# Antibody contacts with a charged face of a DtxR-type helix-turn-helix domain

The site offered little exposed hydrocarbon. Acidic, basic and amide side chains covered a helix and the neighbouring strands and loops, so a binder had to replace the water around them with suitable partners. The target was an HTH DtxR-type domain-containing protein from unclassified Lachnospiraceae, and the binder was an antibody Fv.

Target sequence: MKKKKSVEDYLKTVYILSKNKDVHGADIARAIGVSRPTVCVSLKALEEEGYILMDDAREVHLTEKGLQIAEETYERHNTLC

Starting design: VH: DVQLQESGPSLVKPSQTLSLTCSVTGDSIKKRSASWIRKFPGNRLEYMGYVLKKKPLYYNPSLKSRISITRDTSKNQYYLDLNSVTTEDTATYYCANLQYYYWGQGTLVTVSA VL: DIVLTQSPATLSVTPGNSVSLSCRASQSVDDFFHWYQQKSHESPRLLIKAASTLVSGIPSRFSGSGSGTDFTLSINSVETEDFGMYFCQQIDGLPLTFGGGTKLEIK

Predicted starting complex, target first:
């Protein structure tokens, strides 16, 4: 049942960023510290697995599935810290 | 407390457009999402579609070109339009936020000549 | 679409007894899975999220177990307010889908 650490990092990042702004791949790249092409590949994989949806403006949105992981990851971080 | 309330006509004729409003109190919909779900006679539930912020993000392929989900943040409302209805669209329609699990009370819409 | 099959369709029980409700998915949904209760003329109420996490405010007599394809909702010592419909839901794939429901009724 555990997800890969990188999936959790991406979904948590989208969760945190979405509270304050519309989220695009560039925002994720800056927050995580990886290249834009790496983020593009990862977002496509996340969309194929049903964790996110990307709209025609290329904004990134969590699905209910993605939100479950993002919230669990966020809560785990806050609880352990 | 957040409350969702569906409203609209309880009777719609075949071939017409079914139009429903979901009014939200207790929270701003500006940064929230909403889904429309319907329950048919016989208790089958169908997920219709999902909107986050200004845009529909997903429509169930079973409803494809017939469905439109929109919102108006100044009125704090979501809207459902379902075109070209038939008697098979008779159902109780719910608006819901499935991220925080708030559901409206539902509104029965009957499609009948 | 991911099909959820609930069984039994109807479950008659005397208050005080314990019951289990089954939901089976047509493919693995991991723990992207919820249980709802819906009483007559009410909206659905979330009981269990992520297959086994009891929602705040739901009585501890409710519990959920399972992952993948086979899920169980258990009610220990059924109370009169527990009668009604129970639905499972998967959130692993779009469209989100629900089971056909189990009616819990008084014996």
């Amino acid at each position: 049942m555990k997800k890969k650490k990188s999936v959790e990092d991406y979904l948590k990042t989208v969760y945190i960023l979405s509270k304050n702004k519309d989220v695009h791949g560039a925002d994720i790249a800056r927050a995580i510290g990886v290249s834009r092409p790496t983020v593009c590949v990862s977002l496509k994989a996340l969309e194929e697995e049903g964790y996110i949806l990307m709209d025609d403006a290329r904004e990134v949105h969590l699905t209910e599935k993605g939100l479950q992981i993002a919230e669990e990851t966020y809560e785990r971080h806050n609880t352990l810290c | 407390d957040v409350q969702l309330q569906e409203s609209g006509p309880s009777l719609v004729k075949p071939s017409q457009t079914l139009s429903l409003t979901c009014s939200v109190t207790g929270d701003s919909i500006k940064k929230r999402s909403a889904s429309w779900i319907r329950k048919f006679p016989g208790n089958r539930l169908e997920y219709m579609g999902y909107v986050l912020k200004k845009k529909p993000l997903y429509y169930n392929p079973s409803l494809k070109s017939r469905i439109s989900i929109t919102r108006d943040t100044s009125k704090n409302q979501y809207y459902l339009d379902l075109n070209s209805v038939t008697t098979e669209d008779t159902a109780t329609y719910y608006c819901a936020n499935l991220q925080y699990y708030y559901w409206g009370q539902g509104t029965l819409v009957t499609v009948s000549a | 679409d991911i099909v959820l099959t609930q069984s039994p369709a109807t479950l008659s029980v005397t208050p005080g007894n314990s019951v289990s409700l089954s939901c089976r998915a047509s493919q693995s949904v991991d723990d992207f899975f919820h249980w709802y209760q819906q009483k007559s003329h009410e909206s659905p109420r979330l009981l269990i999220k992520a297959a086994s996490t009891l929602v705040s405010g739901i009585p501890s007599r409710f519990s959920g177990s399972g992952s993948g394809t086979d899920f169980t909702l258990s009610i220990n010592s059924v109370e009169t307010e527990d009668f009604g419909m129970y639905f499972c839901q998967q959130i692993d794939g779009l469209p989100l889908t629900f089971g056909g429901g189990t009616k819990l009724e008084i014996k």

All structures and effects on binding were computed, from a model's assessment of the predicted interface, and none was measured. Numbering is sequential along each chain, and residues given without an antibody chain belong to the target. Each candidate was built on, and compared with, the best design so far, initially the starting design.

## The helix around Glu64 and the loop at Asn20

Candidate 1 carried alanine in place of heavy-chain Tyr50 and serine in place of light-chain Ile91. Predicted affinity was far lower. The isoleucine in CDR-L3 had rested against Glu64, Lys65 and Gln68, which serine only grazed, and alanine lost the tyrosine's faint contacts. Both mutations probably left empty space.

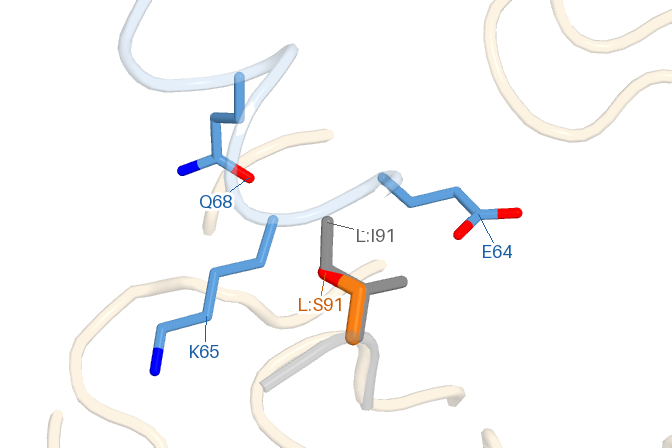
Serine in place of light-chain Ile91, with the old side chain gray, the new one orange, and target Glu64, Lys65 and Gln68 blue. Each close-up shows one of several predicted models, with close polar atoms joined by dashes; the text follows the consensus of the predictions, so the two can differ.

With arginine in place of heavy-chain Lys31 and glutamine in place of heavy-chain Leu98, candidate 2 came out ahead in the prediction and became the best design so far. Where lysine had brushed Lys19, the longer arginine lay along Asn20 and Lys21, hydrogen-bonded to the Asn20 backbone and paired with Asp22. Glutamine kept leucine's contact with Glu64, reached Leu67 and bonded to the Leu62 backbone. Either mutation could have supplied the gain.

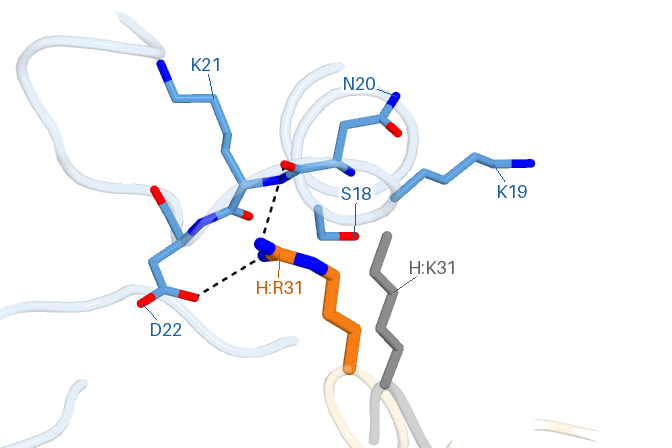
Arginine in place of heavy-chain Lys31, beside target residues Ser18 to Asp22.

## The strands and the middle of the helix

The modelled interface deteriorated in candidate 3, which had proline in place of heavy-chain Leu57 and tyrosine in place of light-chain Phe33. Proline lost leucine's hold on Leu53 and His61, and the salt bridge from heavy-chain Lys55 to Asp56 disappeared, as did the bond from heavy-chain Arg31 to Asn20. Tyrosine, like phenylalanine, only skimmed Gln68.

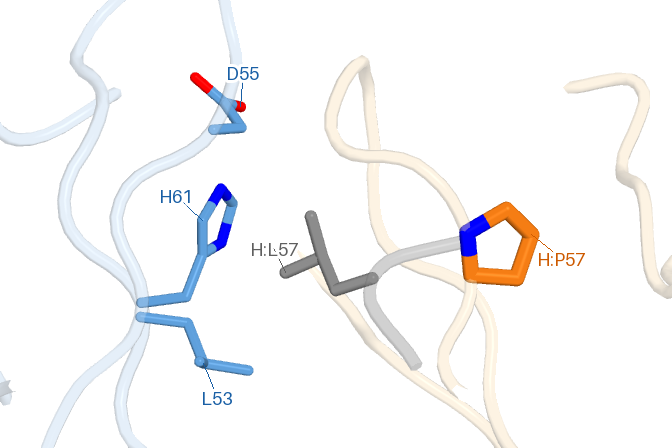
Proline in place of heavy-chain Leu57, with target Leu53, Asp55 and His61.

Candidate 4 put glutamate in place of light-chain Asp30 and alanine in place of light-chain Ile91, and fell behind in the prediction. Glutamate gained a salt bridge to Lys3, but alanine gave up the close fit against Glu64 and Gln68, and heavy-chain contacts with Glu64 also lapsed. The lost packing apparently outweighed the new ion pair.

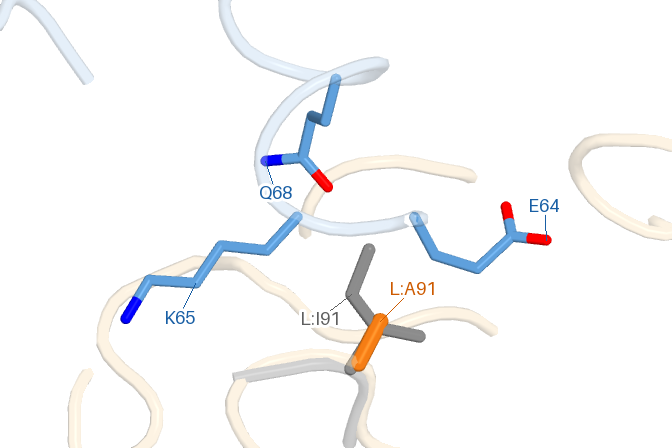
Alanine in place of light-chain Ile91, with target Glu64, Lys65 and Gln68.

Tryptophan in place of light-chain Phe32 and valine in place of light-chain Ile91 gave candidate 5 a much lower predicted affinity. The original pair had covered Glu64, Lys65, Gln68 and Ile69. The new complex could not be placed reliably, so a poor fit of the larger ring or shorter branch remained conjecture.

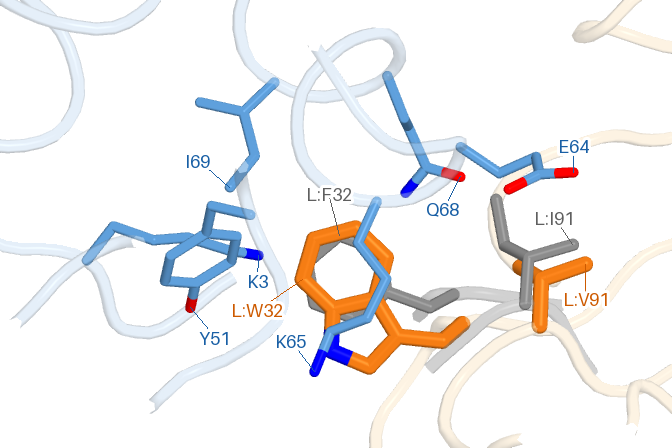
Tryptophan in place of light-chain Phe32 and valine in place of light-chain Ile91, near target Glu64, Lys65, Gln68 and Ile69.

In candidate 6, tyrosine in place of heavy-chain Lys53 and leucine in place of heavy-chain Lys54 made the modelled interface deteriorate sharply. Tyrosine touched Glu59 and His61 and hydrogen-bonded to Asp22, but could not reproduce lysine's salt bridge with Glu59. Neither residue at heavy-chain position 54 made lasting contact. Removing positive charge beside an acidic patch was the likely cost.

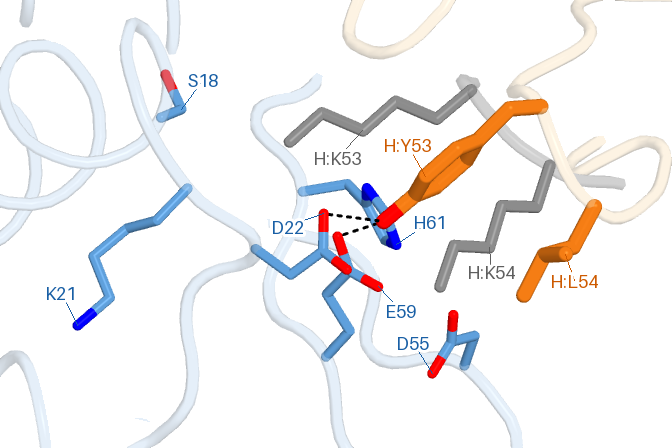
Tyrosine and leucine in place of heavy-chain Lys53 and Lys54, near target Asp22, Asp55, Glu59 and His61.

## The helix between the two antibody chains

Candidate 7 had phenylalanine in place of heavy-chain Tyr100 and arginine in place of light-chain His34. Predicted affinity was higher, and both mutations were carried forward. The ring stayed against Glu64 but lost its hydrogen bond, while arginine had no stable partner where histidine had grazed Gln68. These contacts did not explain the gain, although added positive charge may have suited the acidic helix.

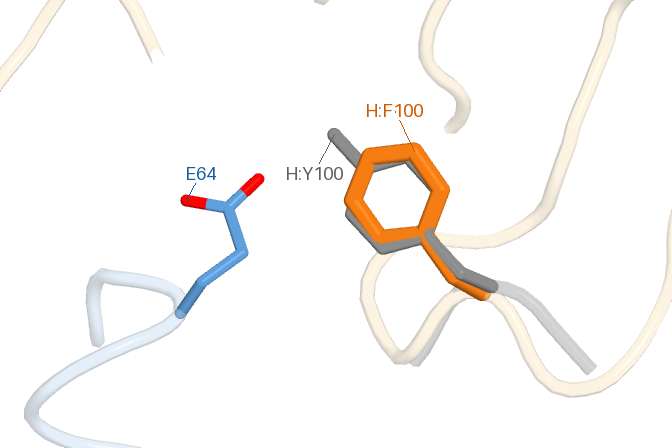
Phenylalanine in place of heavy-chain Tyr100, beside target Glu64.

Leucine in place of heavy-chain Phe100, with threonine in place of light-chain Ala50, left candidate 8 behind in the prediction. Threonine extended alanine's contact with Gln68 to Glu72, but leucine failed to engage Glu64, suggesting that a flat ring covered that side chain better.

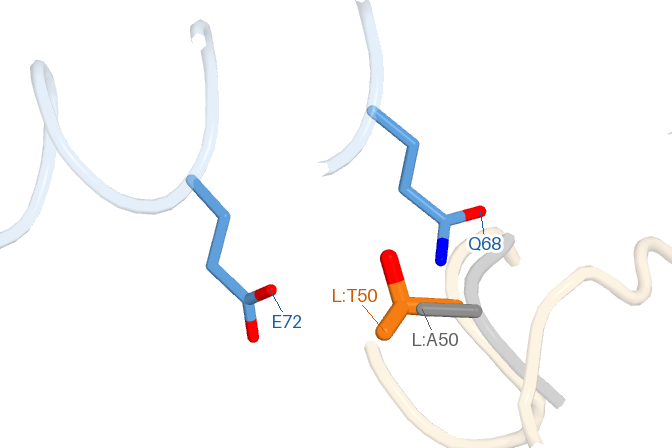
Threonine in place of light-chain Ala50, with target Gln68 and Glu72.

Candidate 9 introduced asparagine in place of heavy-chain Leu52 and methionine in place of light-chain Phe32, and predicted affinity was lower. Asparagine exchanged nonpolar contact with His61 for a hydrogen bond, which may not have repaid the cost of shedding water. Methionine retained Lys65, Gln68 and Ile69 as neighbours, while heavy-chain Phe100 slipped off Glu64.

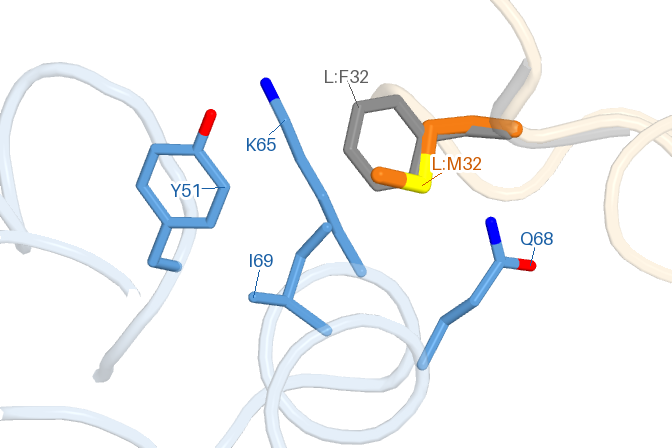
Methionine in place of light-chain Phe32, with target Tyr51, Lys65, Gln68 and Ile69.

The modelled interface also deteriorated with isoleucine in place of light-chain Phe33 and glutamate in place of light-chain Asp92, in candidate 10. Glutamate preserved the salt bridge to Lys65, and isoleucine lost only a marginal contact with Gln68, so the contacts offered no clear cause.

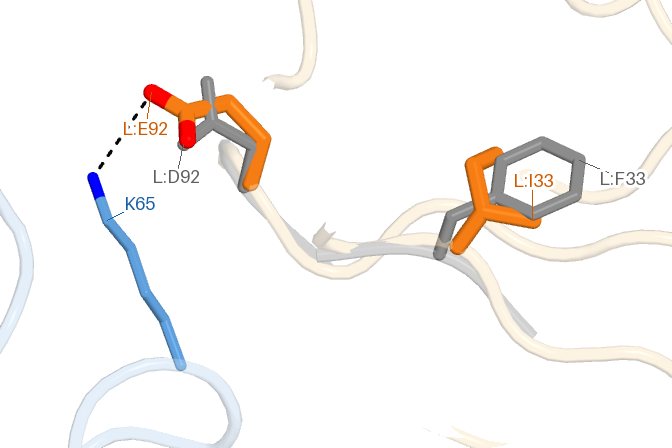
Glutamate in place of light-chain Asp92 and isoleucine in place of light-chain Phe33, with target Lys65.

Candidate 11, with isoleucine in place of heavy-chain Leu52 and arginine in place of heavy-chain Tyr101, was about level in the prediction and was not retained. Isoleucine met His61 as leucine had. Arginine lost tyrosine's hydrogen bond to Glu71, perhaps offset by a new salt bridge between light-chain Arg34 and Glu64.

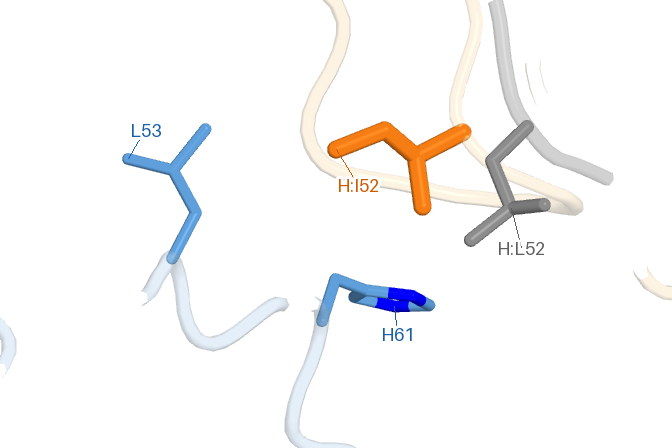
Isoleucine in place of heavy-chain Leu52, with target Leu53 and His61.

Predicted affinity was far lower for candidate 12, bearing asparagine in place of heavy-chain Gln98 and phenylalanine in place of light-chain Ala50. Asparagine, a methylene shorter, kept Leu67 but missed Glu64 and the Leu62 backbone. Phenylalanine spread over Gln68, Ile69 and Glu72, and light-chain Asp31 lost its hydrogen bonds to Gln68, possibly through crowding. New polar contacts elsewhere did not compensate.

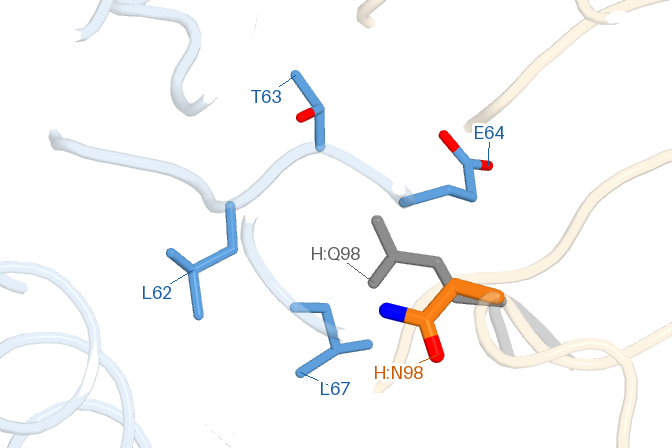
Asparagine in place of heavy-chain Gln98, with target Leu62, Thr63, Glu64 and Leu67.

Candidate 13 combined leucine in place of light-chain Phe32 with phenylalanine in place of light-chain Leu96, and came out far behind in the prediction. The originals had respectively contacted Lys65, Gln68 and Ile69, and Glu64. The new binding geometry was too uncertain to interpret.

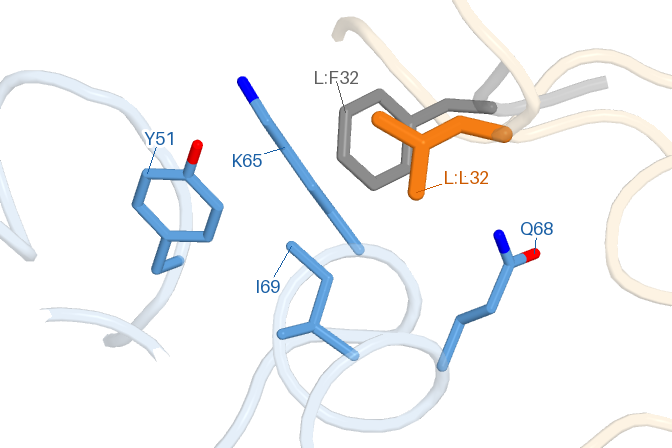
Leucine in place of light-chain Phe32, with target Tyr51, Lys65, Gln68 and Ile69.

## The loops and strands facing the heavy chain

Tyrosine in place of heavy-chain Arg31 and methionine in place of heavy-chain Leu57 left predicted affinity essentially unchanged, and candidate 14 was set aside. Tyrosine lay along Lys19, Asn20 and Lys21 without arginine's salt bridge to Asp22, while methionine kept His61 and added Leu53. Broader packing may have balanced the lost charge pair.

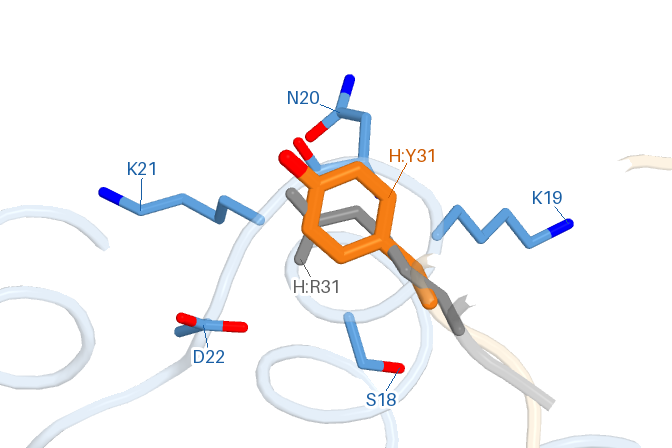
Tyrosine in place of heavy-chain Arg31, beside target residues Ser18 to Asp22.

With histidine in place of heavy-chain Tyr50 and proline in place of heavy-chain Phe100, candidate 15 had a poorer modelled interface. Histidine lost tyrosine's glancing contacts, and proline lost the ring's contact with Glu64. Light-chain Arg34 paired with Glu64, but this was evidently insufficient.

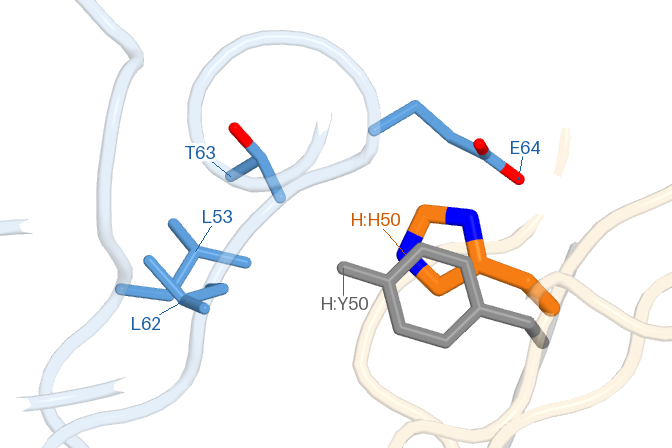
Histidine in place of heavy-chain Tyr50, with target Leu53, Leu62, Thr63 and Glu64.

Candidate 16 carried leucine in place of heavy-chain Tyr50 and glycine in place of heavy-chain Gln99. The modelled interface improved, making this the best design so far. Leucine, like tyrosine, touched the target only lightly. Glycine surrendered glutamine's contacts with Leu67 and Glu71 but hydrogen-bonded to Glu64 through its backbone. Light-chain Arg34 and Lys49 formed salt bridges with Glu64 and Glu71, respectively, perhaps because removing the side chain made room.

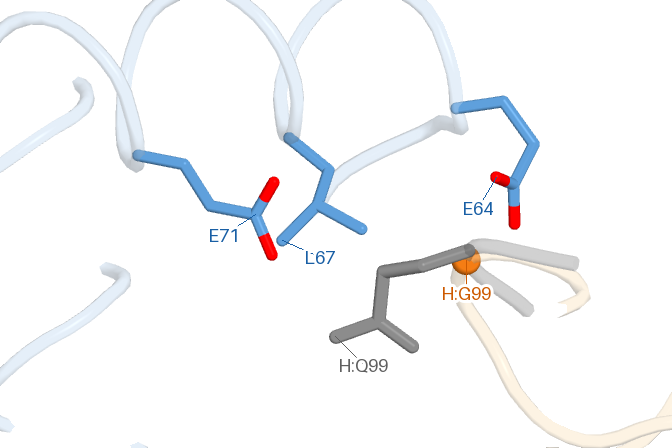
Glycine in place of heavy-chain Gln99, with target Glu64, Leu67 and Glu71.

Proline in place of heavy-chain Leu57 and serine in place of light-chain Arg34 lowered predicted affinity in candidate 17. Proline lost leucine's contacts with Asp55 and His61, and serine could not replace the salt bridge to Glu64. As in candidate 3, heavy-chain Lys55 parted from Asp56, suggesting that proline disturbed CDR-H2.

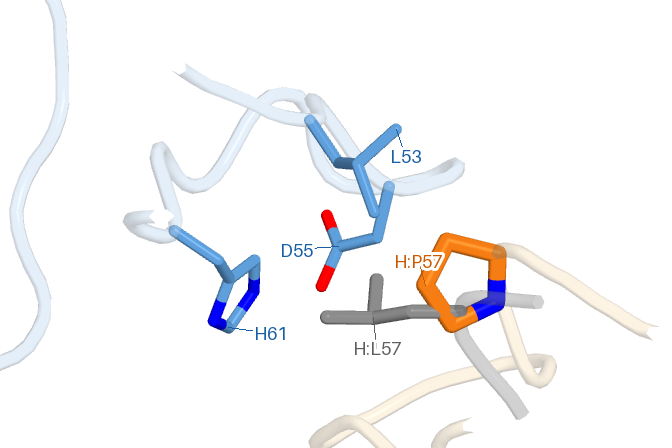
Proline in place of heavy-chain Leu57, with target Leu53, Asp55 and His61.

## The assembled interface

Candidate 16 was the best overall, with a confidently modelled interface and far higher predicted affinity than the starting design. It had acquired heavy-chain Arg31, Leu50, Gln98, Gly99 and Phe100, and light-chain Arg34.

Final design: VH: DVQLQESGPSLVKPSQTLSLTCSVTGDSIKRRSASWIRKFPGNRLEYMGLVLKKKPLYYNPSLKSRISITRDTSKNQYYLDLNSVTTEDTATYYCANQGFYYWGQGTLVTVSA VL: DIVLTQSPATLSVTPGNSVSLSCRASQSVDDFFRWYQQKSHESPRLLIKAASTLVSGIPSRFSGSGSGTDFTLSINSVETEDFGMYFCQQIDGLPLTFGGGTKLEIK

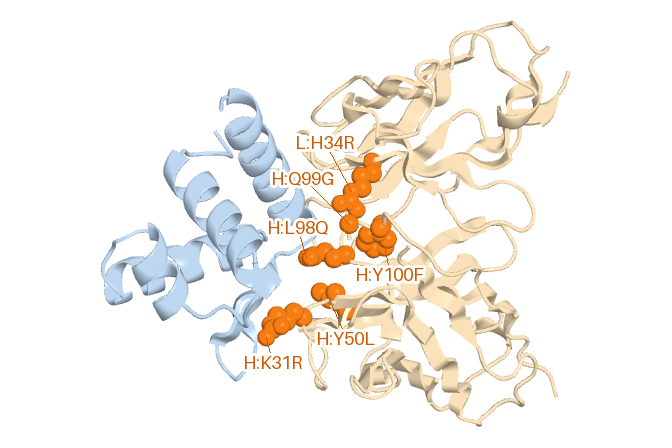
The whole final complex, with the target pale blue, the binder pale orange and side chains differing from the start as orange spheres.

Mutations came in pairs, so preferences at single positions were inferred. On the helix from Glu64 to Glu72, the predictions favored nonpolar cover from light-chain Phe32 and Ile91 and an aromatic ring at heavy-chain position 100. Around this lay polar partners: light-chain Arg34 and the heavy-chain Gly99 backbone for Glu64, light-chain Asp92 for Lys65, light-chain Asp31 for Gln68, and light-chain Lys49 for Glu71. Heavy-chain position 98 needed glutamine's length and amide to bond to the Leu62 backbone.

On the strands and loops, the predictions favored nonpolar side chains at heavy-chain positions 52 and 57 against His61, and heavy-chain Lys53 and Lys55 facing Asp22, Glu59 and Asp56. The Asn20 loop accepted arginine or tyrosine at heavy-chain position 31. They disfavored shrinking light-chain Ile91, replacing light-chain Phe32, enlarging light-chain Ala50, placing proline at heavy-chain position 57 or 100, and stripping positive charge from CDR-H2.